# Mutations in a minibinder against an Activator of Hsp90 ATPase homologue

The target is the Activator of Hsp90 ATPase homologue 1/2-like C-terminal domain-containing protein from Actinomycetota.

Target sequence: MARTDTASRVIAAPLARVYAALLDRDSLMAWLPPKGMTARFERFDPRPGGSYRLVLTYADASDAPGKATPEADVVEARYIDIVPDLRVVQAVDFVSDDPAFAGTMTMTWEVTADQCGTRVDIVAADVPGGISGEDHATGLASSLRNLAEHLER

Starting binder sequence: SAEDEAERNAVRLLRRLRRRYPGLTAREIFEIMRLLRDDPDVEAAERIAEAAGGPLPIDFAPFAPNIDFNFFLLMILASRQ

Predicted structure:
Amino acid sequence: MARTDTASRVIAAPLARVYAALLDRDSLMAWLPPKGMTARFERFDPRPGGSYRLVLTYADASDAPGKATPEADVVEARYIDIVPDLRVVQAVDFVSDDPAFAGTMTMTWEVTADQCGTRVDIVAADVPGGISGEDHATGLASSLRNLAEHLER
Amino acid sequence: SAEDEAERNAVRLLRRLRRRYPGLTAREIFEIMRLLRDDPDVEAAERIAEAAGGPLPIDFAPFAPNIDFNFFLLMILASRQ
Repeated sequence: MARTDTASRVIAAPLARVYAALLDRDSLMAWLPPKGMTARFERFDPRPGGSYRLVLTYADASDAPGKATPEADVVEARYIDIVPDLRVVQAVDFVSDDPAFAGTMTMTWEVTADQCGTRVDIVAADVPGGISGEDHATGLASSLRNLAEHLER
Repeated sequence: SAEDEAERNAVRLLRRLRRRYPGLTAREIFEIMRLLRDDPDVEAAERIAEAAGGPLPIDFAPFAPNIDFNFFLLMILASRQ
């Protein structure tokens, strides 16, 4: 049984700028991380069949010089399809001993012209059941807000 | 903004939980954050943390109800690293 979660937002920016922010390395590093973290790409290949590997670290200064325990998280995604000025489709693989947090989620980002700018729609298909719909809706909306802040001056 | 601060607090809490309770599972961390977000039940959050990782006190009251999930926080928690 597959669950689909969605979110949308109209962003006050031209469609080409919104689309570019979904694929531009520097833009993604600016808006994808949650507030309180920073990010860099170890691998970034934004084309069908390519992938990215994003390393996230806490923005606060390290509290222990020479610490052996790393404080970094890694997120990877595979690019399934990229249609210029229209859509980016990614697959995210979750590996867990808990079946509620395992599987492959498909993320589709679409951009559509709007009278007030550009509408961005996210469709997340095959969402792991351990992520509640309410939590995911909140998280997707937060990501769209960060994208909008990045693009609206 | 209030939304930015709620997102930062979720990140701060995640960092604190992982340092203090390295045995917490993704399910338990999600439950702790949910218990602190809307109708805070700090005592229930403390019970989960203590049962999962041993008796390291964390005062959860300063995080409630100023916690908000971020999409990448969800991906970090759901992914094995």

All structures here are predicted, and every binding outcome is computed from them rather than measured.

Trial 1. With R8G, R19K and R27N in the starting binder, the first parent, predicted binding goes down sharply. In the parent, R8 rests against target K35, while R19 and R27 form salt bridges with target E71 and D98. The variant cannot be placed reliably on the target. Asparagine removes a charge and glycine may loosen helix 1, but neither effect is isolated.

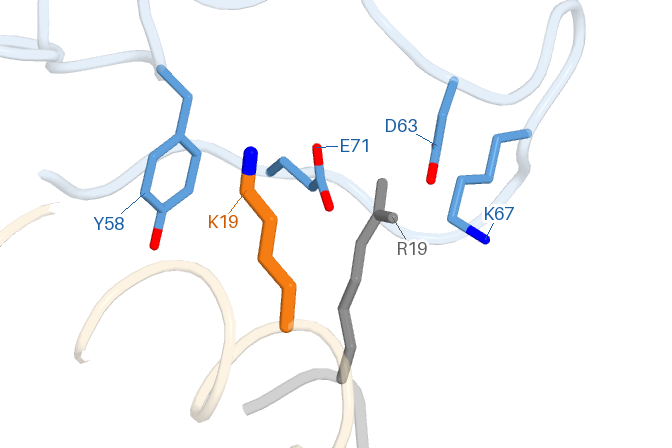
R19K overlaid on the parent's pose near target Y58, D63, K67 and E71, with the old side chain gray, the new one orange and target residues blue. Each close-up shows one of several predicted models, with close polar atoms joined by dashes; the text follows the consensus of the predictions, so the two can differ.

Trial 2. E7L, R34K and D38E, when placed in the parent, seem highly unfavorable to predicted binding. Binder E7 hydrogen-bonds to target S142, N146 and the K35 backbone, and pairs with target R145. Leucine's side chain can do none of this, which may matter more than the two charge-preserving mutations, although the variant has no dependable pose to inspect.

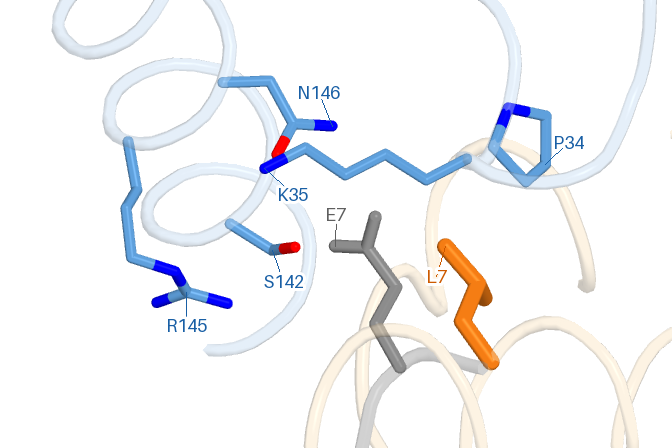
E7L beside target P34, K35, S142, R145 and N146.

Trial 3. Under N70F and I76V, modelled binding to the target is far worse. The parent's loop residue N70 lies against target P34, and I76 in helix 4 meets target M37, L56 and D73. The variant's position is uncertain. Phenylalanine may crowd the loop, while valine may fill the space of isoleucine less well.

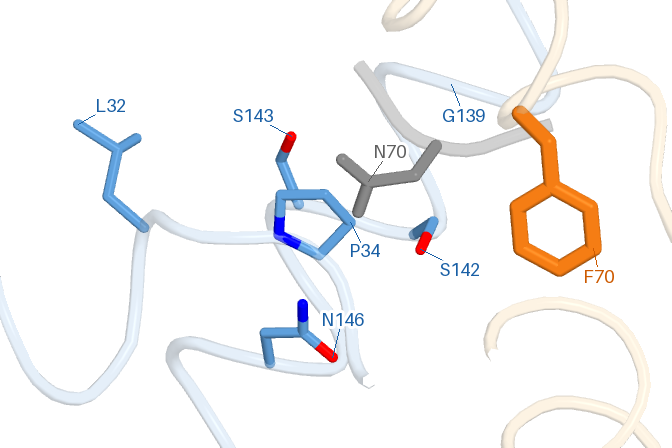
N70F among target L32, P34, S142 and S143.

Trial 4. Swapping in R34T, I76R and R80S is expected to leave a weaker binder. Position 34 trades its salt bridge with target D135 for contact with target F101. R76 gives up the isoleucine's packing and only grazes target V74, and position 80 stays marginal. The binder shifts, gaining a hydrogen bond to target S96 but losing its bonds to target N146 and D98. A long, charged residue probably fits poorly against target M37 and L56.

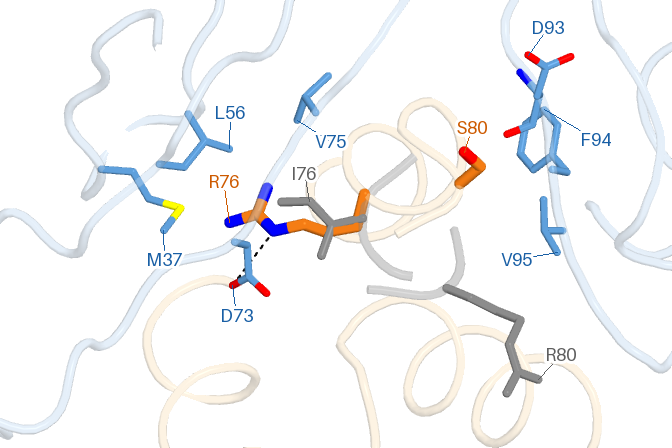
I76R and R80S with target M37, L56, D73, D93 and V95.

Trial 5. The model suggests that E7L, F69A and F71G greatly hinder recognition of the target. In the parent, F69 leans on target D135, and F71 reaches target M105, M107, H136, G139 and L140. No trustworthy arrangement emerges for the variant. Removing both rings along with the polar bonds of binder E7 plausibly strips away too much of the interface.

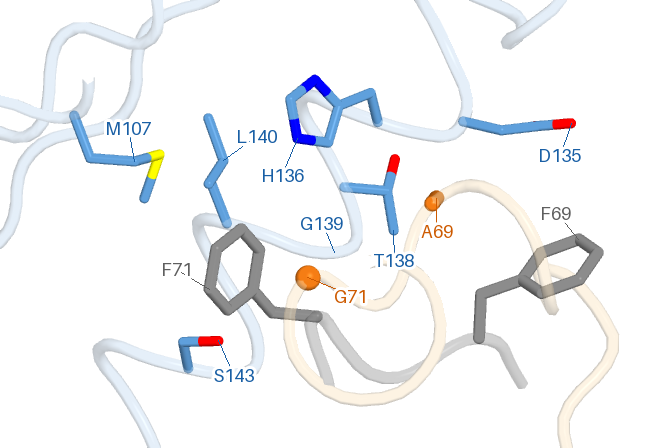
F71G and F69A near target M107, D135, H136, G139 and L140.

Trial 6. With E7Y and R34Y, computed binding falls steeply. Both mutations remove a salt bridge present in the parent, from E7 to target R145 and from R34 to target D135. The new contacts cannot be established, but neutral, bulky tyrosine is probably a poor substitute opposite these charged residues.

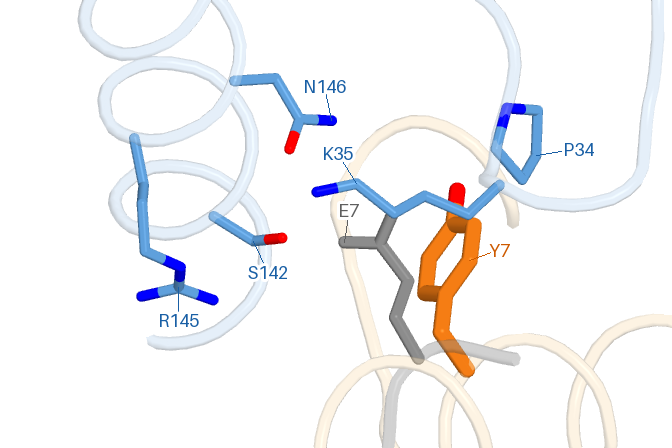
E7Y with target P34, K35, S142, R145 and N146.

Trial 7. In the parent, F71V and M75Q appear favorable to predicted binding. V71 gives up the ring's contacts with target M105, M107 and H136, keeps its backbone hydrogen bond to target G139 and its contact with L140, and adds packing and a backbone hydrogen bond to target S143. Binder N70 also bonds to that serine. Q75 meets target F94, where methionine met target V75 and V92. The smaller valine may let the start of helix 4 sit closer, though the two mutations are not separated. This variant becomes the parent.

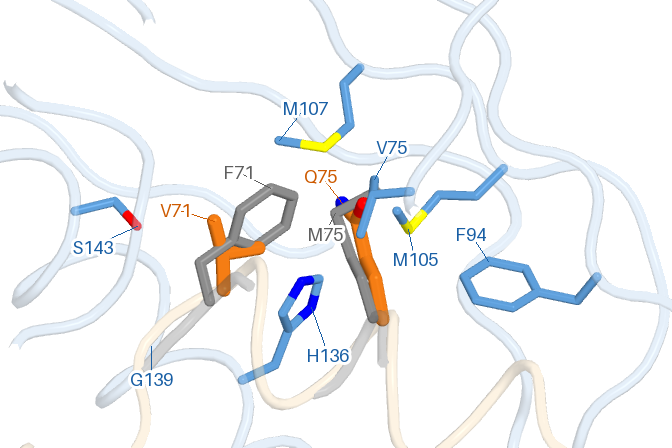
F71V and M75Q among target V75, F94, M105, M107, G139 and S143.

Trial 8. Under R15K, R37A and F72W, binding is predicted to be much worse. K15 pairs with target D63, replacing the arginine's bonds to target E71 and the D60 backbone. A37 loses a salt bridge to target D135 and a hydrogen bond to target T138. W72 still touches target L32 but exchanges target L54 and V75 for L56. The lost arginine bonds are a plausible cause, and the larger ring may contribute.

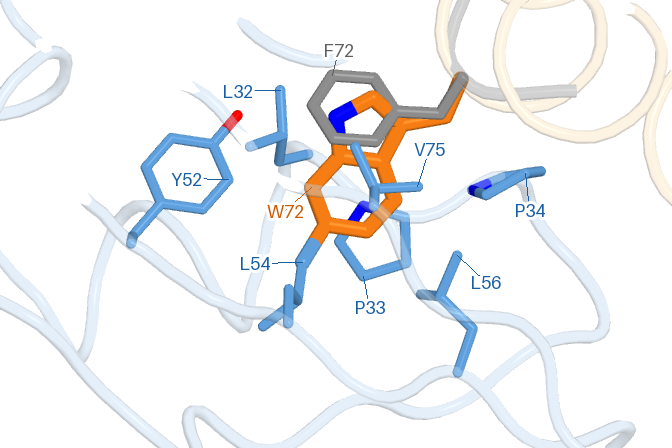
F72W near target L32, L54, L56 and V75.

Trial 9. Introducing A26L, D68H and N70M is predicted to leave a far weaker binder. L26 loses the alanine's contact with target F101. M70 no longer engages target P34 and S143, and only skims target D135 and G139. H68 gains a backbone hydrogen bond to target S142, but the binder moves and its E7 releases target N146. Position 70 may need a small polar side chain, consistent with trial 3.

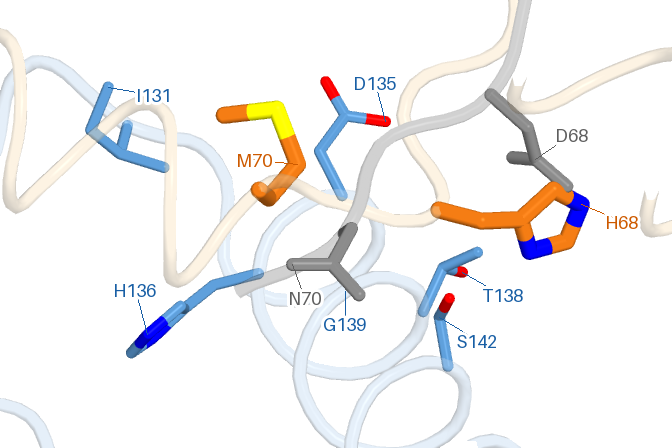
N70M and D68H near target D135, T138, G139 and S142, with the parent overlaid on the new pose.

Trial 10. The model suggests that R18Y, A26Y and R27N strongly impair recognition of the target. Y18 loses the salt bridge to target D73, N27 reduces the one with target D98 to a hydrogen bond, and Y26 stays against target F101. In the altered pose, binder N70 and V71 also lose contacts with target S143. The arginines may help orient the binder by holding separate acidic patches.

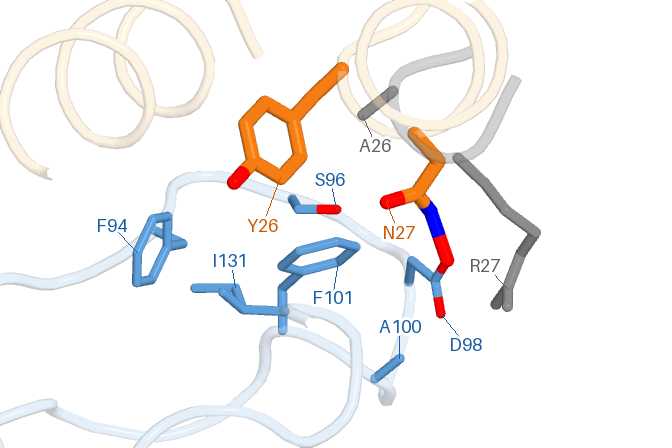
R27N and A26Y beside target F94, D98, A100 and F101.

Trial 11. With A78D and R80Q, predicted binding drops a long way. The parent's A78 nestles against target F94 and I131, while R80 only brushes target V95 and S96. The variant yields no reliable complex. The cost of placing a carboxylate against two nonpolar side chains is the likelier explanation.

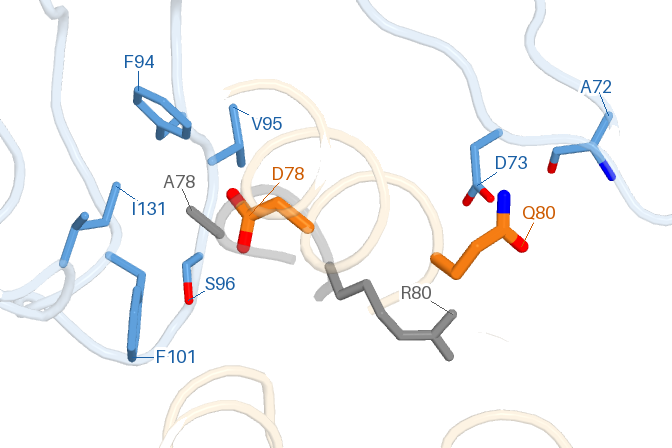
A78D and R80Q overlaid on the parent's pose, near target F94, V95, S96 and I131.

Trial 12. E7Q and R8V, when placed in the parent, seem unfavorable to modelled binding. Q7 keeps the hydrogen bonds to target K35, S142 and N146 but loses contact with target P34, and V8 still touches target K35. Binder R19 and D68 even gain hydrogen bonds, so the contacts do not readily explain the decline. The glutamate's charge may be useful near target K35 and R145.

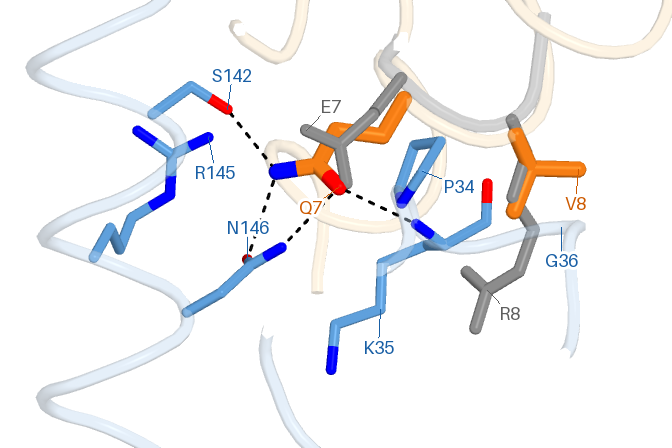
E7Q and R8V with target P34, K35, S142, R145 and N146.

Trial 13. Under R19P, F30M and L74Y, computed binding is far worse. In the parent, R19 pairs with target E71, F30 lies on target F101, and L74 fits against target D135 and H136. The variant's placement is unresolved. Proline removes the charge and may distort helix 1, while the other two mutations may disturb the packing.

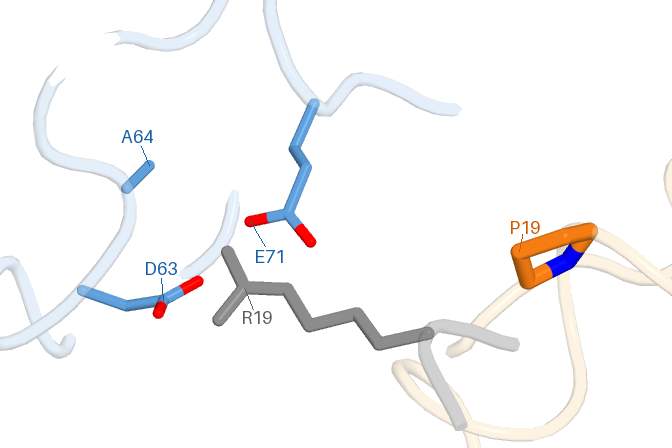
R19P overlaid on the parent's pose, near target D63, A64 and E71.

Trial 14. Swapping in E7Y, R19H and F69Y is expected to give a much weaker binder. The mutations affect the hydrogen bonds of binder E7, the salt bridge from R19 to target E71, and the contact of F69 with target D135. Without a credible pose the cause stays open, although every variant that replaces binder E7 fares worse than its parent.

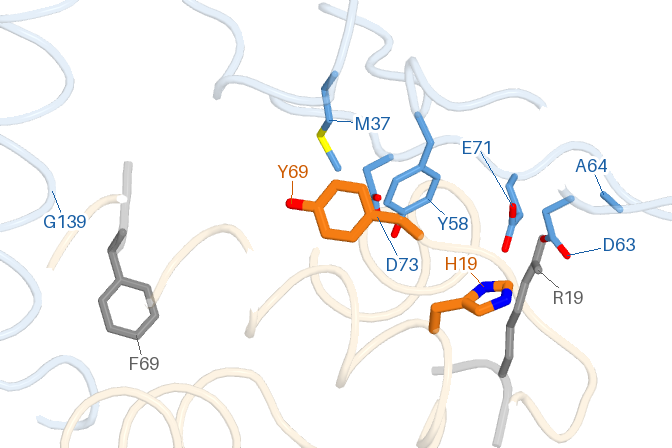
F69Y and R19H with target Y58, D63, E71 and G139.

Trial 15. The model suggests that R16L, D68Q and F72E enhance recognition of the target. Position 16 makes no lasting target contact before or after. Q68 settles against target T138, which aspartate only grazed. E72 keeps contact with target L32 but lets go of target L54 and V75. Binder N70 moves its hydrogen bond from target S143 to the target L32 backbone, and binder L73 now reaches target P34. Removing the ring may let this segment reseat, but no mutation can be credited alone. All three are carried into the new parent.

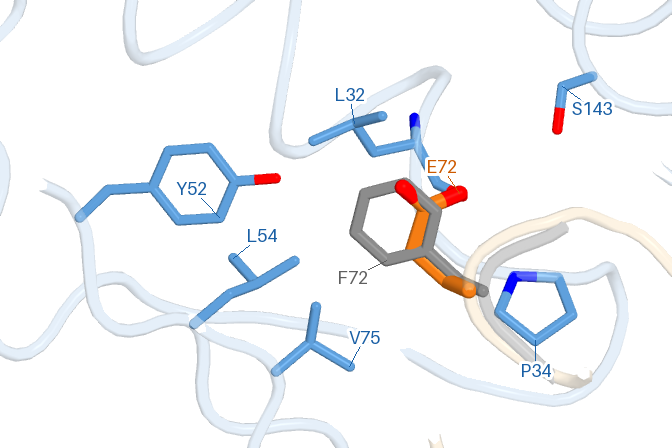
F72E among target L32, P34, Y52, L54, V75 and S143.

Trial 16. With D4E, V11W and R80E, modelled binding goes down greatly. Binder V11 fits among target P34, G36, M37 and Y58, whereas W11 retains only M37, suggesting that tryptophan is too large. E80 loses the salt bridge that R80 makes with target D97 in this parent. E4 stays on target K35, but the hydrogen bonds from binder E7 to target N146 and from binder F69 to target S142 disappear.

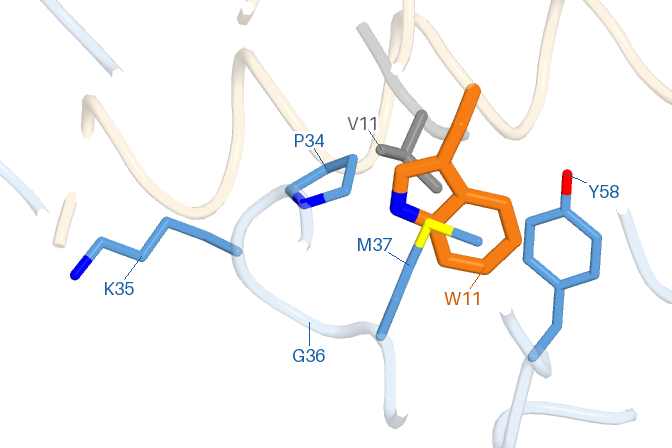
V11W beside target P34, K35, G36, M37 and Y58.

Trial 17. In the parent, R15W, F69Y and V71M appear very unfavorable to predicted binding. W15 keeps contact with target Y58 but loses the bonds to target D60 and E71. Y69 and M71 make only glancing contact, giving up backbone hydrogen bonds to target S142, G139 and S143. Larger side chains may hold this stretch of backbone away from the target helix, adding to the loss of the arginine.

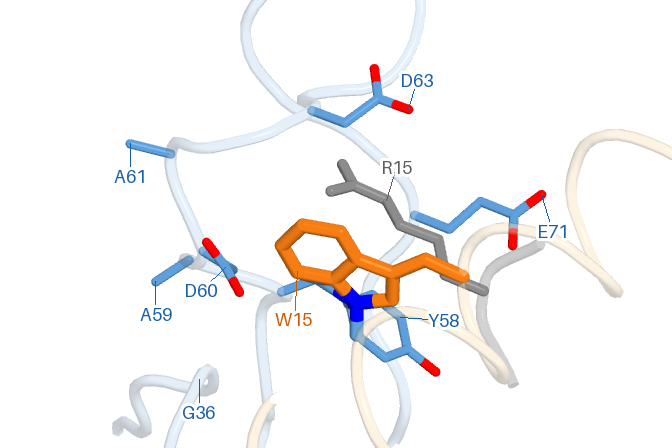
R15W near target Y58, D60, D63 and E71.

Trial 18. Under V11A and R15H, binding is computed to be much worse. Both parent residues touch target Y58, and the variant cannot be positioned with confidence. Alanine probably underfills the site that tryptophan seems to overfill, and histidine, shorter and mostly neutral, is unlikely to reproduce the arginine's bonds to target D60 and E71.

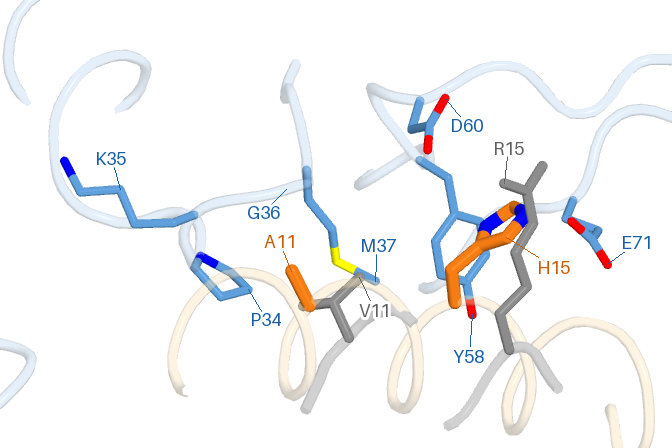
R15H and V11A overlaid on the parent's pose, near target P34, M37, Y58, D60 and E71.

Trial 19. Introducing A26G, F30W and I76Y is predicted to leave a far weaker binder. In the parent, A26 and F30 both contact target F101, and I76 sits against target M37, L56, D73 and V75. The variant's contacts are undetermined. The two larger residues may crowd these sites, and glycine may destabilize helix 2.

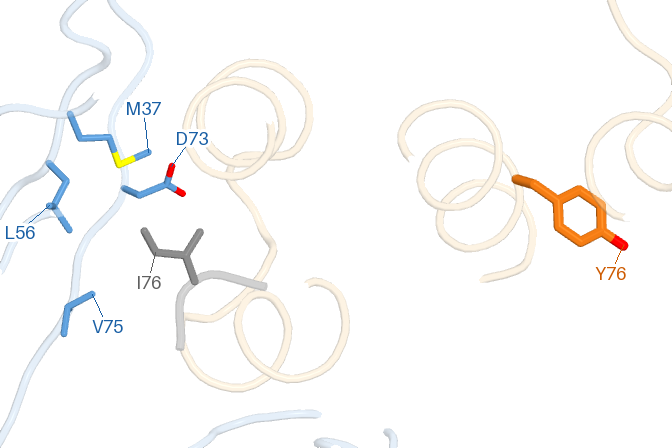
I76Y overlaid on the parent's pose, near target M37, L56, D73 and V75.

The best design is that of trial 15, which carries R16L, D68Q, F71V, F72E and M75Q. Its predicted binding is far better than that of the starting binder, and its interface is modelled with confidence.

Final binder sequence: SAEDEAERNAVRLLRLLRRRYPGLTAREIFEIMRLLRDDPDVEAAERIAEAAGGPLPIDFAPFAPNIQFNVELLQILASRQ

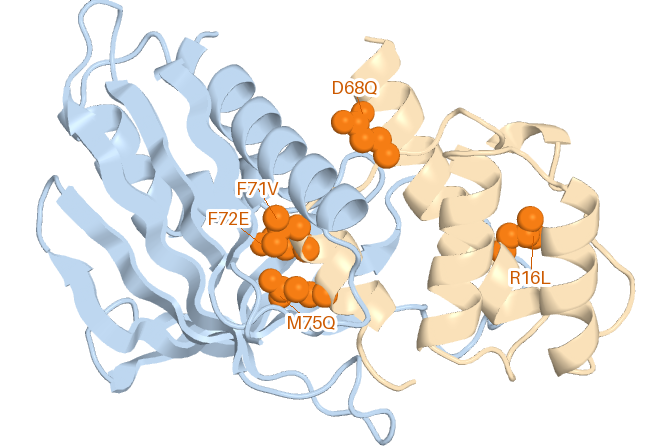
The final complex, with the target pale blue, the binder pale orange and side chains that differ from the start as orange spheres.

Because every trial combines mutations, the preferences at single positions are inferences. On binder helix 1, the predictions favor glutamate at 7, bonded to target K35, S142, R145 and N146, and a compact valine at 11, against target P34, M37 and Y58. They also favor keeping the arginines that face the target's acidic residues: binder R15 and R19 opposite E71, R18 opposite D73, R27 opposite D98, R37 opposite D135 and R80 opposite D97.

Around the start of binder helix 4, the predictions favor backbone hydrogen bonding over added bulk. The preferred combination is Q68, F69, N70, V71, E72 and Q75, in which the binder backbone bonds to target G139, S142 and S143. Nonpolar packing comes from binder A26 and F30 at target F101, L74 at target H136, I76 at target M37 and L56, and A78 at target F94 and I131. The predictions disfavor variants that replace binder E7 or N70, remove the paired arginines, resize V11 or I76, enlarge the residues at 71 or 72, put a charge at 76 or 78, or introduce glycine or proline into the helices.